Side-chain changes in a minibinder against a DUF177 domain-containing protein

The starting design was a helical minibinder of 83 residues, set against a DUF177 domain-containing protein from an Elusimicrobiota bacterium. All structures and outcomes described here were computed from predictions of the interface, and none was measured.

Target sequence: MIYKTEDILEEEGLSFEGPLPEVPGLGEDLAAGDSAALAGPPWTQFEISVGSKELLLVGSVKVKLKLNCGRCADKFEQEFNQDFEETFPLTQVEINVAEEIRQAVILTLPDKPLCRGNCLGLCPICGANRNTKACGCRQINPTPFGKLKDIIKEREGER

Starting design: SRNRRRFRRRFRRAARRGGRAGAIAFIRRMLRKVREISPEVADEMAGPHDRIVRQSPDGAERFFQLFTNEMRDLDELFAFLLQ

Predicted complex (target, then binder):
Amino acid sequence: MIYKTEDILEEEGLSFEGPLPEVPGLGEDLAAGDSAALAGPPWTQFEISVGSKELLLVGSVKVKLKLNCGRCADKFEQEFNQDFEETFPLTQVEINVAEEIRQAVILTLPDKPLCRGNCLGLCPICGANRNTKACGCRQINPTPFGKLKDIIKEREGER
Amino acid sequence: SRNRRRFRRRFRRAARRGGRAGAIAFIRRMLRKVREISPEVADEMAGPHDRIVRQSPDGAERFFQLFTNEMRDLDELFAFLLQ
């Protein structure tokens, strides 16, 4: 999805809607940053309009991702929709819309994906998924994850 | 975060090379480094790790993702774990 500015100017703009079978680098970025994967090709709609001094790209991307829940670690799929817009000087030879879409998808990722809003998570003692199984474990607060966070934050504050 | 992404890549490499056993070995090495920060915390994580691993063939990956999601904002921790 790389377009020459001269072609966009000749056509007095550009519109597109459809699937993106390949977005360079997206699969690697999803896997590296958030342990996420595409569950299908992204779908995009965008327009490039011609201004007096610049091109304006406006669009959206829909993507279904396979994620791991941040509380119970179960795999789940979720669909995301992210708007994007960018301006380009008329001196720029080519417009890489696929790169803009890649960045938009990365920005849509939640810091802590949840399979459900009220996910009870894993028991930190026995590892049971509390959404599907009750366990009799006696909970000791704070959790080891919370304790580790507190220790690290304390060390950062002392620096 | 940059170091979290690097750490995830190392885990994936270990899991590809050694399968389930490689993933478990990576987590145990990770917990040994956590012990350098706090022996108490490392001991408290070992129980849930062992239980989660026993529940399914992908348990090590599940625990790894839980750990890295819970610690996602602490890039200095991942820098330490990479050493």

The binder's third and fourth helices made most of the interface. Its Val41, Met45, Phe63, Phe67, Met71 and Leu77 gathered around a hydrophobic target helix bearing Pro144, Phe145, Leu148 and Ile152, while its Glu40 and Glu44 paired with target Lys147. Nearby, binder Pro48, Arg51 and Ile52 lay along the target loop from Leu122 to Gly127. Arginines on the binder's first helix reached a separate target patch, from Ala31 to Ser35. Each trial was compared with the parent sequence, meaning the best design up to that point.

Trial 1 made the change L74Y in the loop after the binder's fourth helix, where Leu74 rested against target Lys149 and Ile152. With L74Y, predicted binding held steady, and the parent sequence stayed. The tyrosine kept both neighbours and also reached target Lys153, suggesting that this edge had room for a ring but gained little from it.

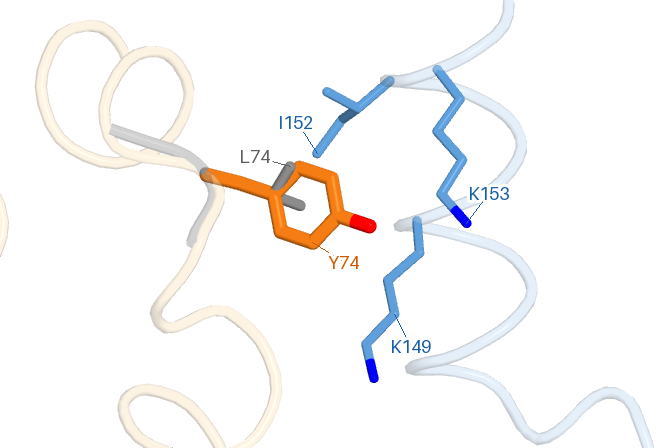
L74Y beside target Lys149, Ile152 and Lys153, with the old binder laid onto the new pose, the old side chain gray, the new one orange and target residues blue. The close-ups each come from a single predicted structure, whose polar contacts are dashed; the text goes by what most predictions agree on, which may be fewer bonds.

Trial 2 introduced P48W in the third helix, where the proline touched target Pro124 and Ile125. For P48W, the model expected binding to rise sharply, and the change was carried forward. The tryptophan hydrogen-bonded to the backbone of target Cys123 and Pro124 and extended to Thr143, Pro144 and Phe145. It probably helped by spanning the space between the target's loop and helix and supplying a hydrogen-bond donor, which proline lacks. Removing a proline may also have suited the binder's helix.

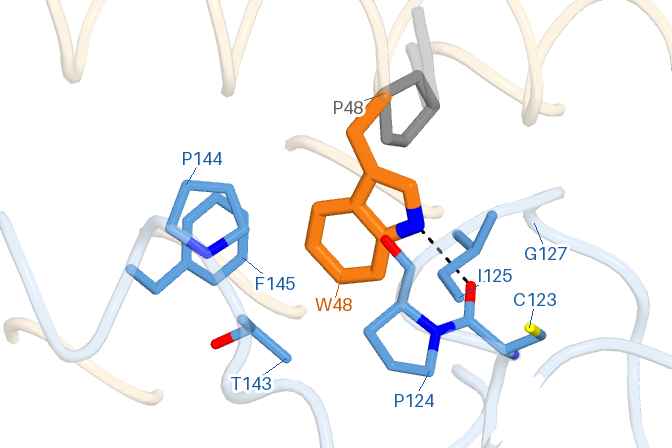
P48W among target Cys123, Pro124, Ile125, Pro144 and Phe145.

Trial 3 tested R72Y in the binder loop, where Arg72 lay against target Asp111 and hydrogen-bonded to its backbone. The predicted outcome was a less stable complex, so the arginine stayed. Tyrosine still touched Asp111 but made no hydrogen bond. A flexible, positively charged donor seemed the better partner for this acidic spot.

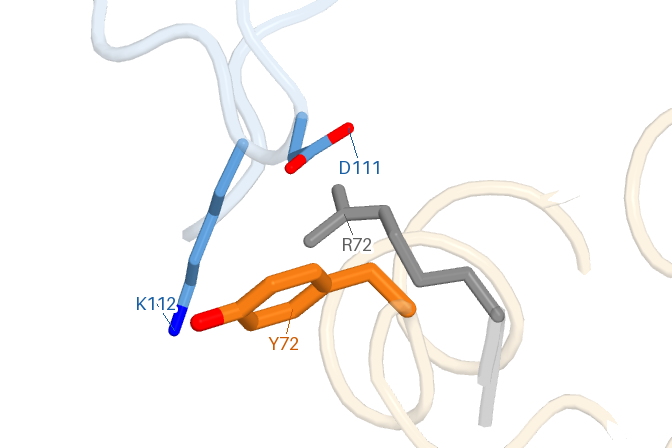
R72Y near target Asp111 and Lys112.

Trial 4 combined R8D/W48R/N69H. Binder Arg8, in the first helix, hydrogen-bonded to target Ser35, Trp48 spanned the target's loop and helix, and Asn69, in the fourth helix, grazed target Gly70, Asp111 and Lys112. When these changes entered the parent sequence, predicted binding weakened, and they were dropped. The pose shifted, Asp8 had no lasting contact, and His69 met target Arg71. Arg48 retained a hydrogen bond to the backbone of target Pro124 but did not reach Phe145. Lost contacts there or along the first helix could have contributed, though no change was isolated.

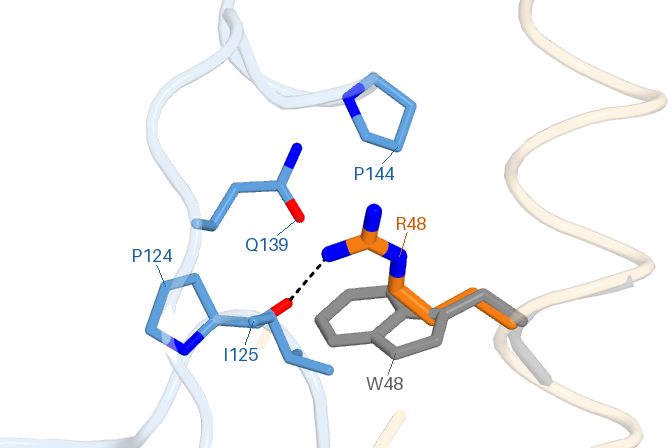
W48R with target Pro124, Ile125, Gln139 and Pro144, the old binder laid onto the new pose.

Trial 5 reversed a charge with R17E, at a first-helix position with no regular target partner. With R17E, computed binding stayed level, and the change was not kept. The glutamate found no partner either, and was presumably too distant for its charge to matter.

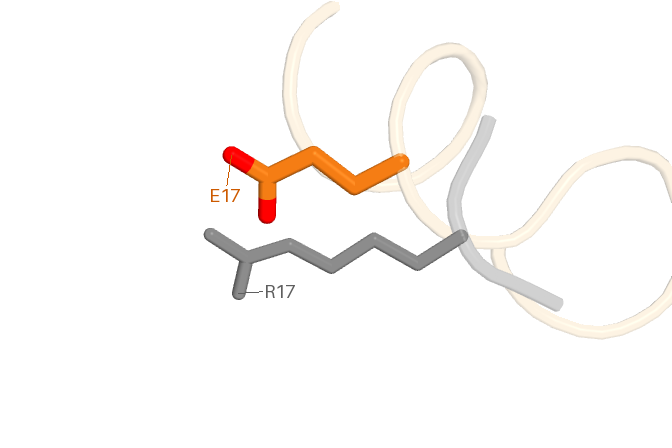
R17E, with no target residue close enough to be drawn.

Trial 6 made W48Y/N69R, replacing the tryptophan between target Pro124 and Phe145 and the asparagine that skimmed target Gly70 and Asp111. For this pair, the model expected binding to hold, and the parent sequence stood. Tyr48 hydrogen-bonded to the backbone of target Cys123 and contacted Pro124, Pro144 and Phe145. Binder Arg69 touched target Gly70 and Pro113 and bonded to the backbone of Asp111. Tyrosine appeared to do much of tryptophan's job as a bulky donor, although the two changes might have offset each other.

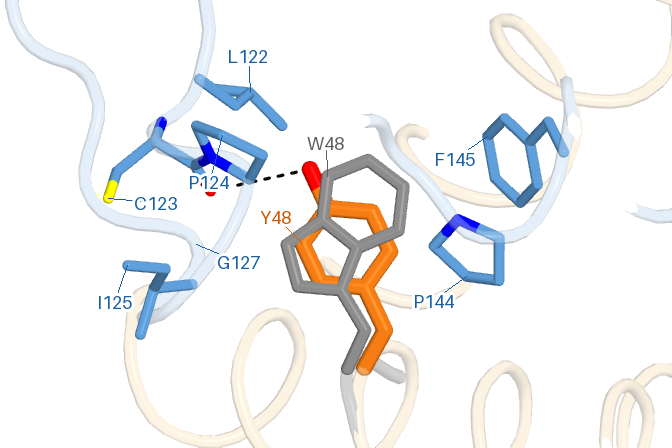
W48Y among target Cys123, Pro124, Pro144 and Phe145.

Trial 7 changed neighbouring turns of the fourth helix with Q65V/N69H. Binder Gln65 hydrogen-bonded to target Ser35 and touched Asn68, while binder Asn69 had only its glancing contacts. The predicted outcome was a more stable complex, and both changes were carried forward. In a shifted pose, Val65 sat against target Gly70, Arg71 and Ala73, and His69 hydrogen-bonded to target Arg71 and Lys112. A compact nonpolar group beside a polar ring may have fitted this stretch more closely. Neither could take sole credit, and His69 had also appeared in the variant dropped in trial 4.

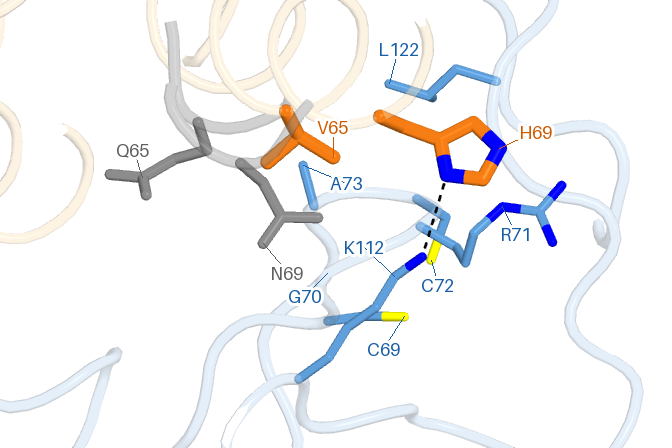
Q65V/N69H beside target Gly70, Arg71, Ala73 and Lys112.

Trial 8 shortened a third-helix side chain with Q55N, where the glutamine just brushed target Cys126. When Q55N was introduced, predicted binding was essentially unchanged, and Gln55 remained. The asparagine hydrogen-bonded to the backbone of Cys126, but binder Trp48 lost its bonds to the backbone of target Pro124 and Ile125. The gain and loss may have cancelled.

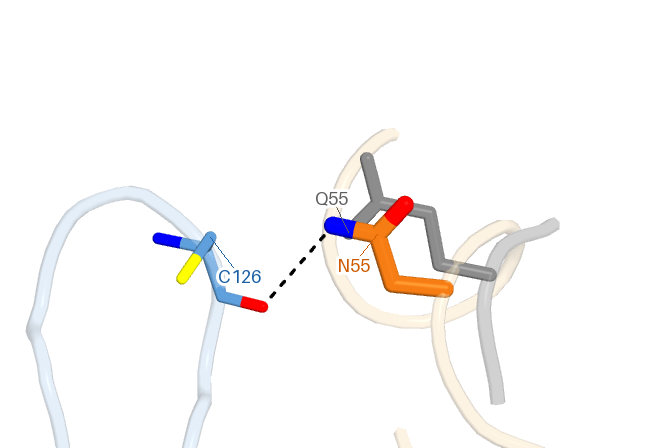
Q55N next to target Cys126.

Trial 9 paired R8S/L66P. By then binder Arg8 formed a salt bridge with target Asp34 and bonded to the backbone of Asp111, and Leu66, in the fourth helix, nestled against target Leu122, Pro124 and Phe145. With R8S/L66P, modelled binding weakened, and the pair was discarded. Ser8 only skimmed target Ala32 and Gly33, and Pro66 touched target Ala73 in place of the leucine's partners. Lost hydrophobic contact and a proline within a helix offered a plausible explanation, but the serine's share could not be separated.

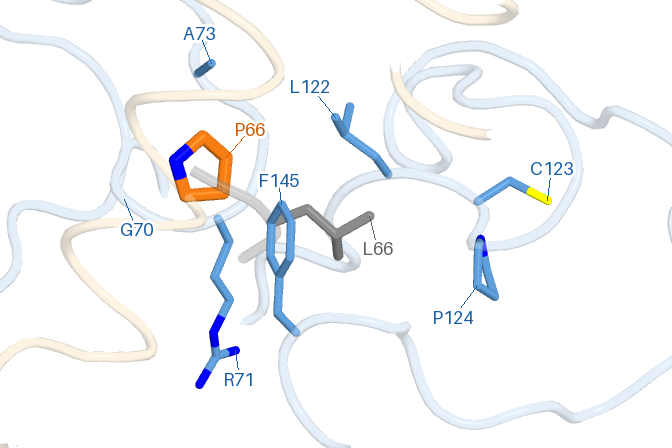
L66P with target Ala73, Leu122, Pro124 and Phe145.

Trial 10 combined R9Y/W48R/L74Y. In the first helix, Arg9 touched target Ala32 and Gly33. Trp48 lay along target Pro124 to Gly127 and Phe145, and Leu74 met target Lys149, Ile152 and Lys153. For this set, the model expected binding to hold, and none of it was kept. Tyr9 retained target Ala32, Tyr74 retained target Lys149 and Ile152, and Arg48 bonded to the backbone of target Pro124 while touching Ile125 and Pro144. Each replacement seemed to preserve enough of its predecessor's role.

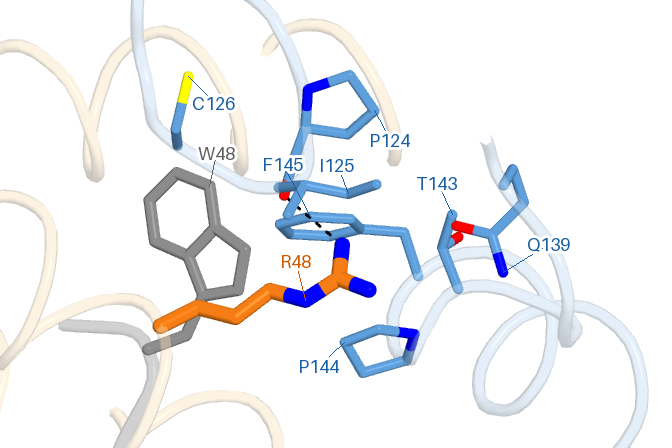
W48R among target Pro124, Ile125, Cys126, Pro144 and Phe145.

Trial 11 made R12M/I52E/L74K. Binder Arg12, in the first helix, lay against target Asp34 and Ser35, Ile52 touched target Gly127, and Leu74 met target Lys149, Ile152 and Lys153. The predicted outcome was a far less stable complex, and the variant was dropped. It could not be placed reliably on the target, so its contacts were unknown. A lysine among target lysines, or a charge replacing the nonpolar Ile52, might have been costly, but both ideas remained conjecture.

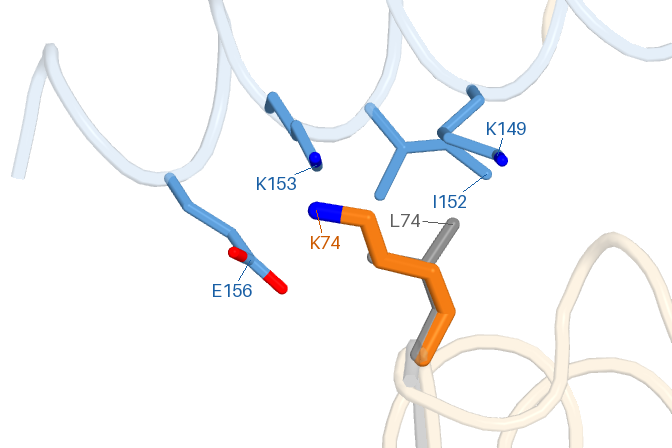
L74K near target Lys149, Ile152, Lys153 and Glu156, the variant laid onto the earlier design's pose.

Trial 12 tested R51F/F67V/L74V. Binder Arg51 lightly touched target Ile125, Phe67 pressed against target Phe145 and Leu148, and Leu74 sat farther along that target helix, by Lys149, Ile152 and Lys153. When these changes entered the parent sequence, predicted binding was greatly weakened, and they were set aside. Phe51 reached target Cys126, but Val67 lost target Leu148 and Val74 lost target Lys153. Binder Met45 also parted from Leu148, and Trp48 lost its hydrogen bonds to the target loop. Smaller side chains may have left the hydrophobic centre underfilled, although Phe51 could also have disturbed the loop contacts.

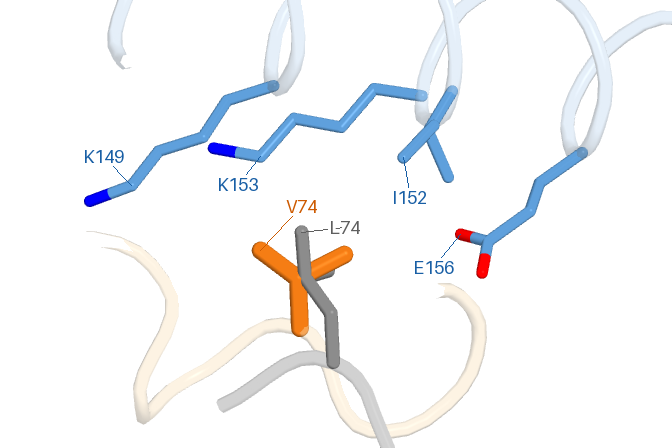
L74V beside target Lys149, Ile152, Lys153 and Glu156.

Trial 13 made W48R alone, replacing a tryptophan that bonded to the backbone of target Pro124 and Ile125 and reached Phe145. With W48R, predicted binding held steady, and the parent sequence stayed. Arginine kept the Pro124 bond and lay against target Pro124, Ile125 and Pro144. An aromatic ring was apparently unnecessary in this setting, since a long side chain able to donate a hydrogen bond served about as well.

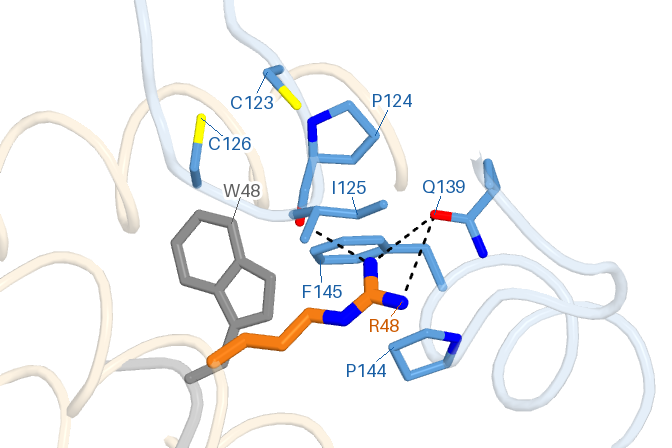
W48R with target Cys123, Pro124, Ile125, Pro144 and Phe145.

Trial 14 combined R8D/W48R/L74Y. Binder Arg8 engaged target Asp34 and Asp111, Trp48 held the target loop around Pro124, and Leu74 touched target Lys149, Ile152 and Lys153. For this combination, the model expected binding to rise, and it became the parent sequence. Asp8 had no lasting contact, Arg48 bonded to the backbone of target Pro124 and touched Pro144, and Tyr74 kept the leucine's partners. Binder Arg5 gained a salt bridge with target Asp34, while Ile52 and Leu66 reached target Cys126 and Cys123, respectively.

These contacts did not clearly explain the gain. W48R and L74Y had each been neutral alone, and R8D had appeared with W48R in the variant dropped in trial 4, which lacked Val65 and Tyr74. The benefit therefore seemed to depend on the combination and its surroundings.

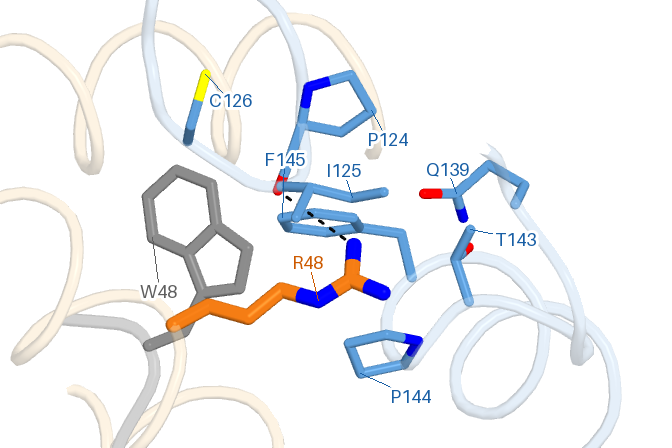
W48R beside target Pro124, Ile125, Cys126, Pro144 and Phe145.

Trial 15 introduced R9Y/L77F, where binder Arg9 touched target Gly33 and Leu77, in the fifth helix, touched target Ile152. The predicted outcome was a complex of about the same stability, and neither change was kept. Tyr9 met target Ala32, and Phe77 added target Leu148, but binder Met71 lost target Phe145. The larger ring may have redistributed contact on a surface that was already covered.

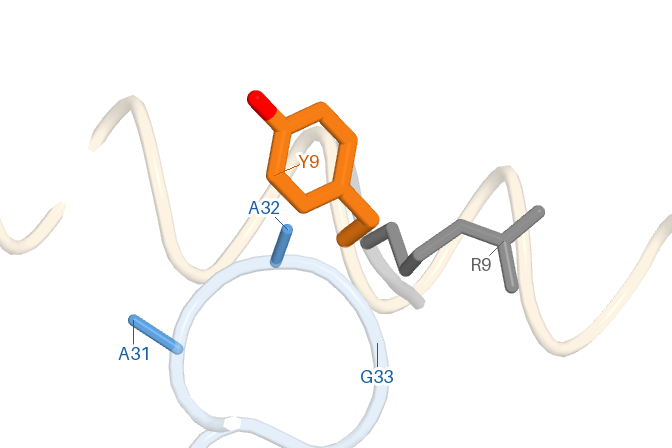
R9Y near target Ala31, Ala32 and Gly33.

Trial 16 tested R16E in the first helix, where the arginine hydrogen-bonded to the backbone of target Ala31. When R16E was introduced, computed binding was essentially unchanged, and Arg16 stayed. The glutamate made no persistent contact, suggesting that this peripheral bond contributed little.

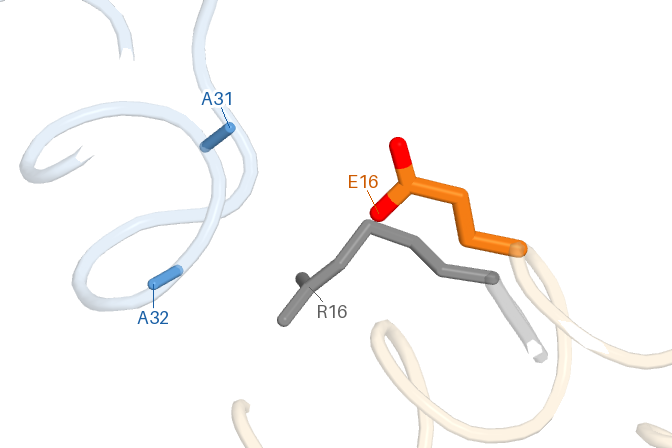
R16E near target Ala31 and Ala32.

Trial 17 made R32E in the binder's second helix, where Arg32 had no consistent target contact. With R32E, predicted binding held level, and the change was not retained. The glutamate also stayed clear of the target, which probably explained the tolerance, although binder Arg5 lost its salt bridge with target Asp34.

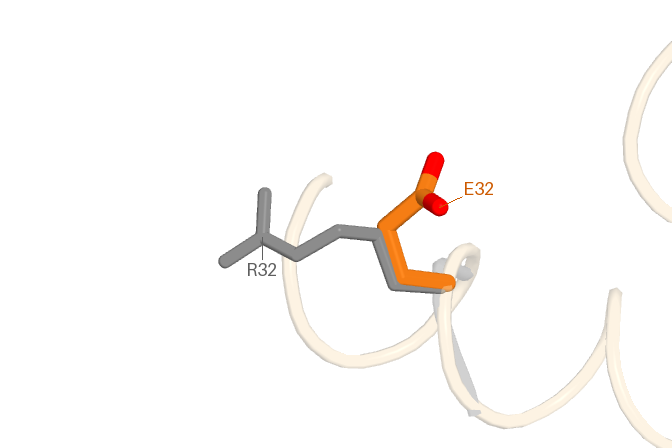
R32E, with no target residue near enough to be drawn.

Trial 18 made E70M in the fourth helix. Binder Glu70 lay against target Phe145 and held Lys149 through both a salt bridge and a backbone hydrogen bond. For E70M, the model expected binding to fall, so the glutamate remained. Methionine preserved the Phe145 contact but lost both links to Lys149. The position appeared to need a charged tip for the lysine as well as a carbon chain against the ring.

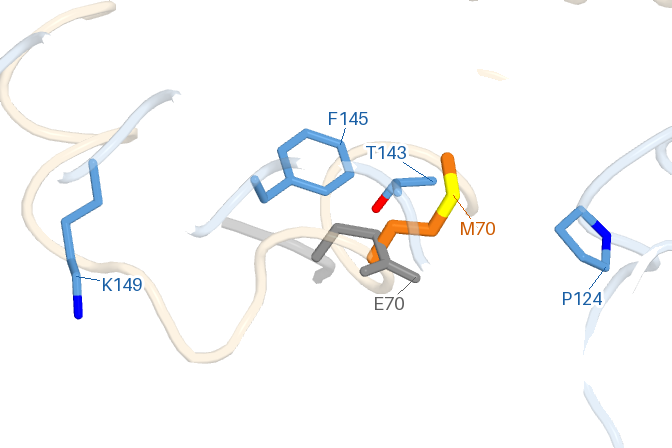
E70M among target Pro124, Thr143, Phe145 and Lys149.

The best design overall came from trial 14 and differed from the start by R8D/P48R/Q65V/N69H/L74Y. It was predicted to bind far better than the starting design, and its interface was modelled with confidence.

Final design: SRNRRRFDRRFRRAARRGGRAGAIAFIRRMLRKVREISPEVADEMAGRHDRIVRQSPDGAERFFVLFTHEMRDYDELFAFLLQ

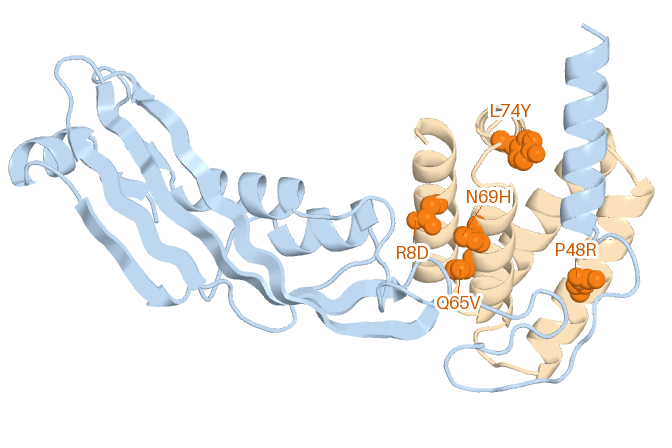
The whole final complex, with the target pale blue, the binder pale orange and the side chains of R8D/P48R/Q65V/N69H/L74Y as orange spheres.

The predictions favored a binder that covered target Pro144, Phe145, Leu148 and Ile152 with substantial hydrophobic side chains, here Met45, Phe63, Phe67, Met71 and Leu77, with leucine or tyrosine at position 74. Acidic groups bordered this centre: binder Glu40 and Glu44 faced target Lys147, and Glu70, the only one of them tested, faced target Lys149. At binder position 48, the site of the largest gain, they favored a large hydrogen-bond donor reaching the backbone around target Pro124. Tryptophan served, as did tyrosine or arginine in suitable backgrounds. They also favored Val65 with His69 beside target Arg71, a nonpolar Leu66 against target Leu122 and Pro124, and arginine over tyrosine at binder position 72.

The predictions disfavored replacing binder Glu70 with a nonpolar residue. On the less certain evidence of combined changes, they also disfavored proline at position 66, smaller side chains at 67 and 74, and charges at 52 and 74. Reversing the outlying charges at binder positions 16, 17 and 32 made little difference to predicted binding.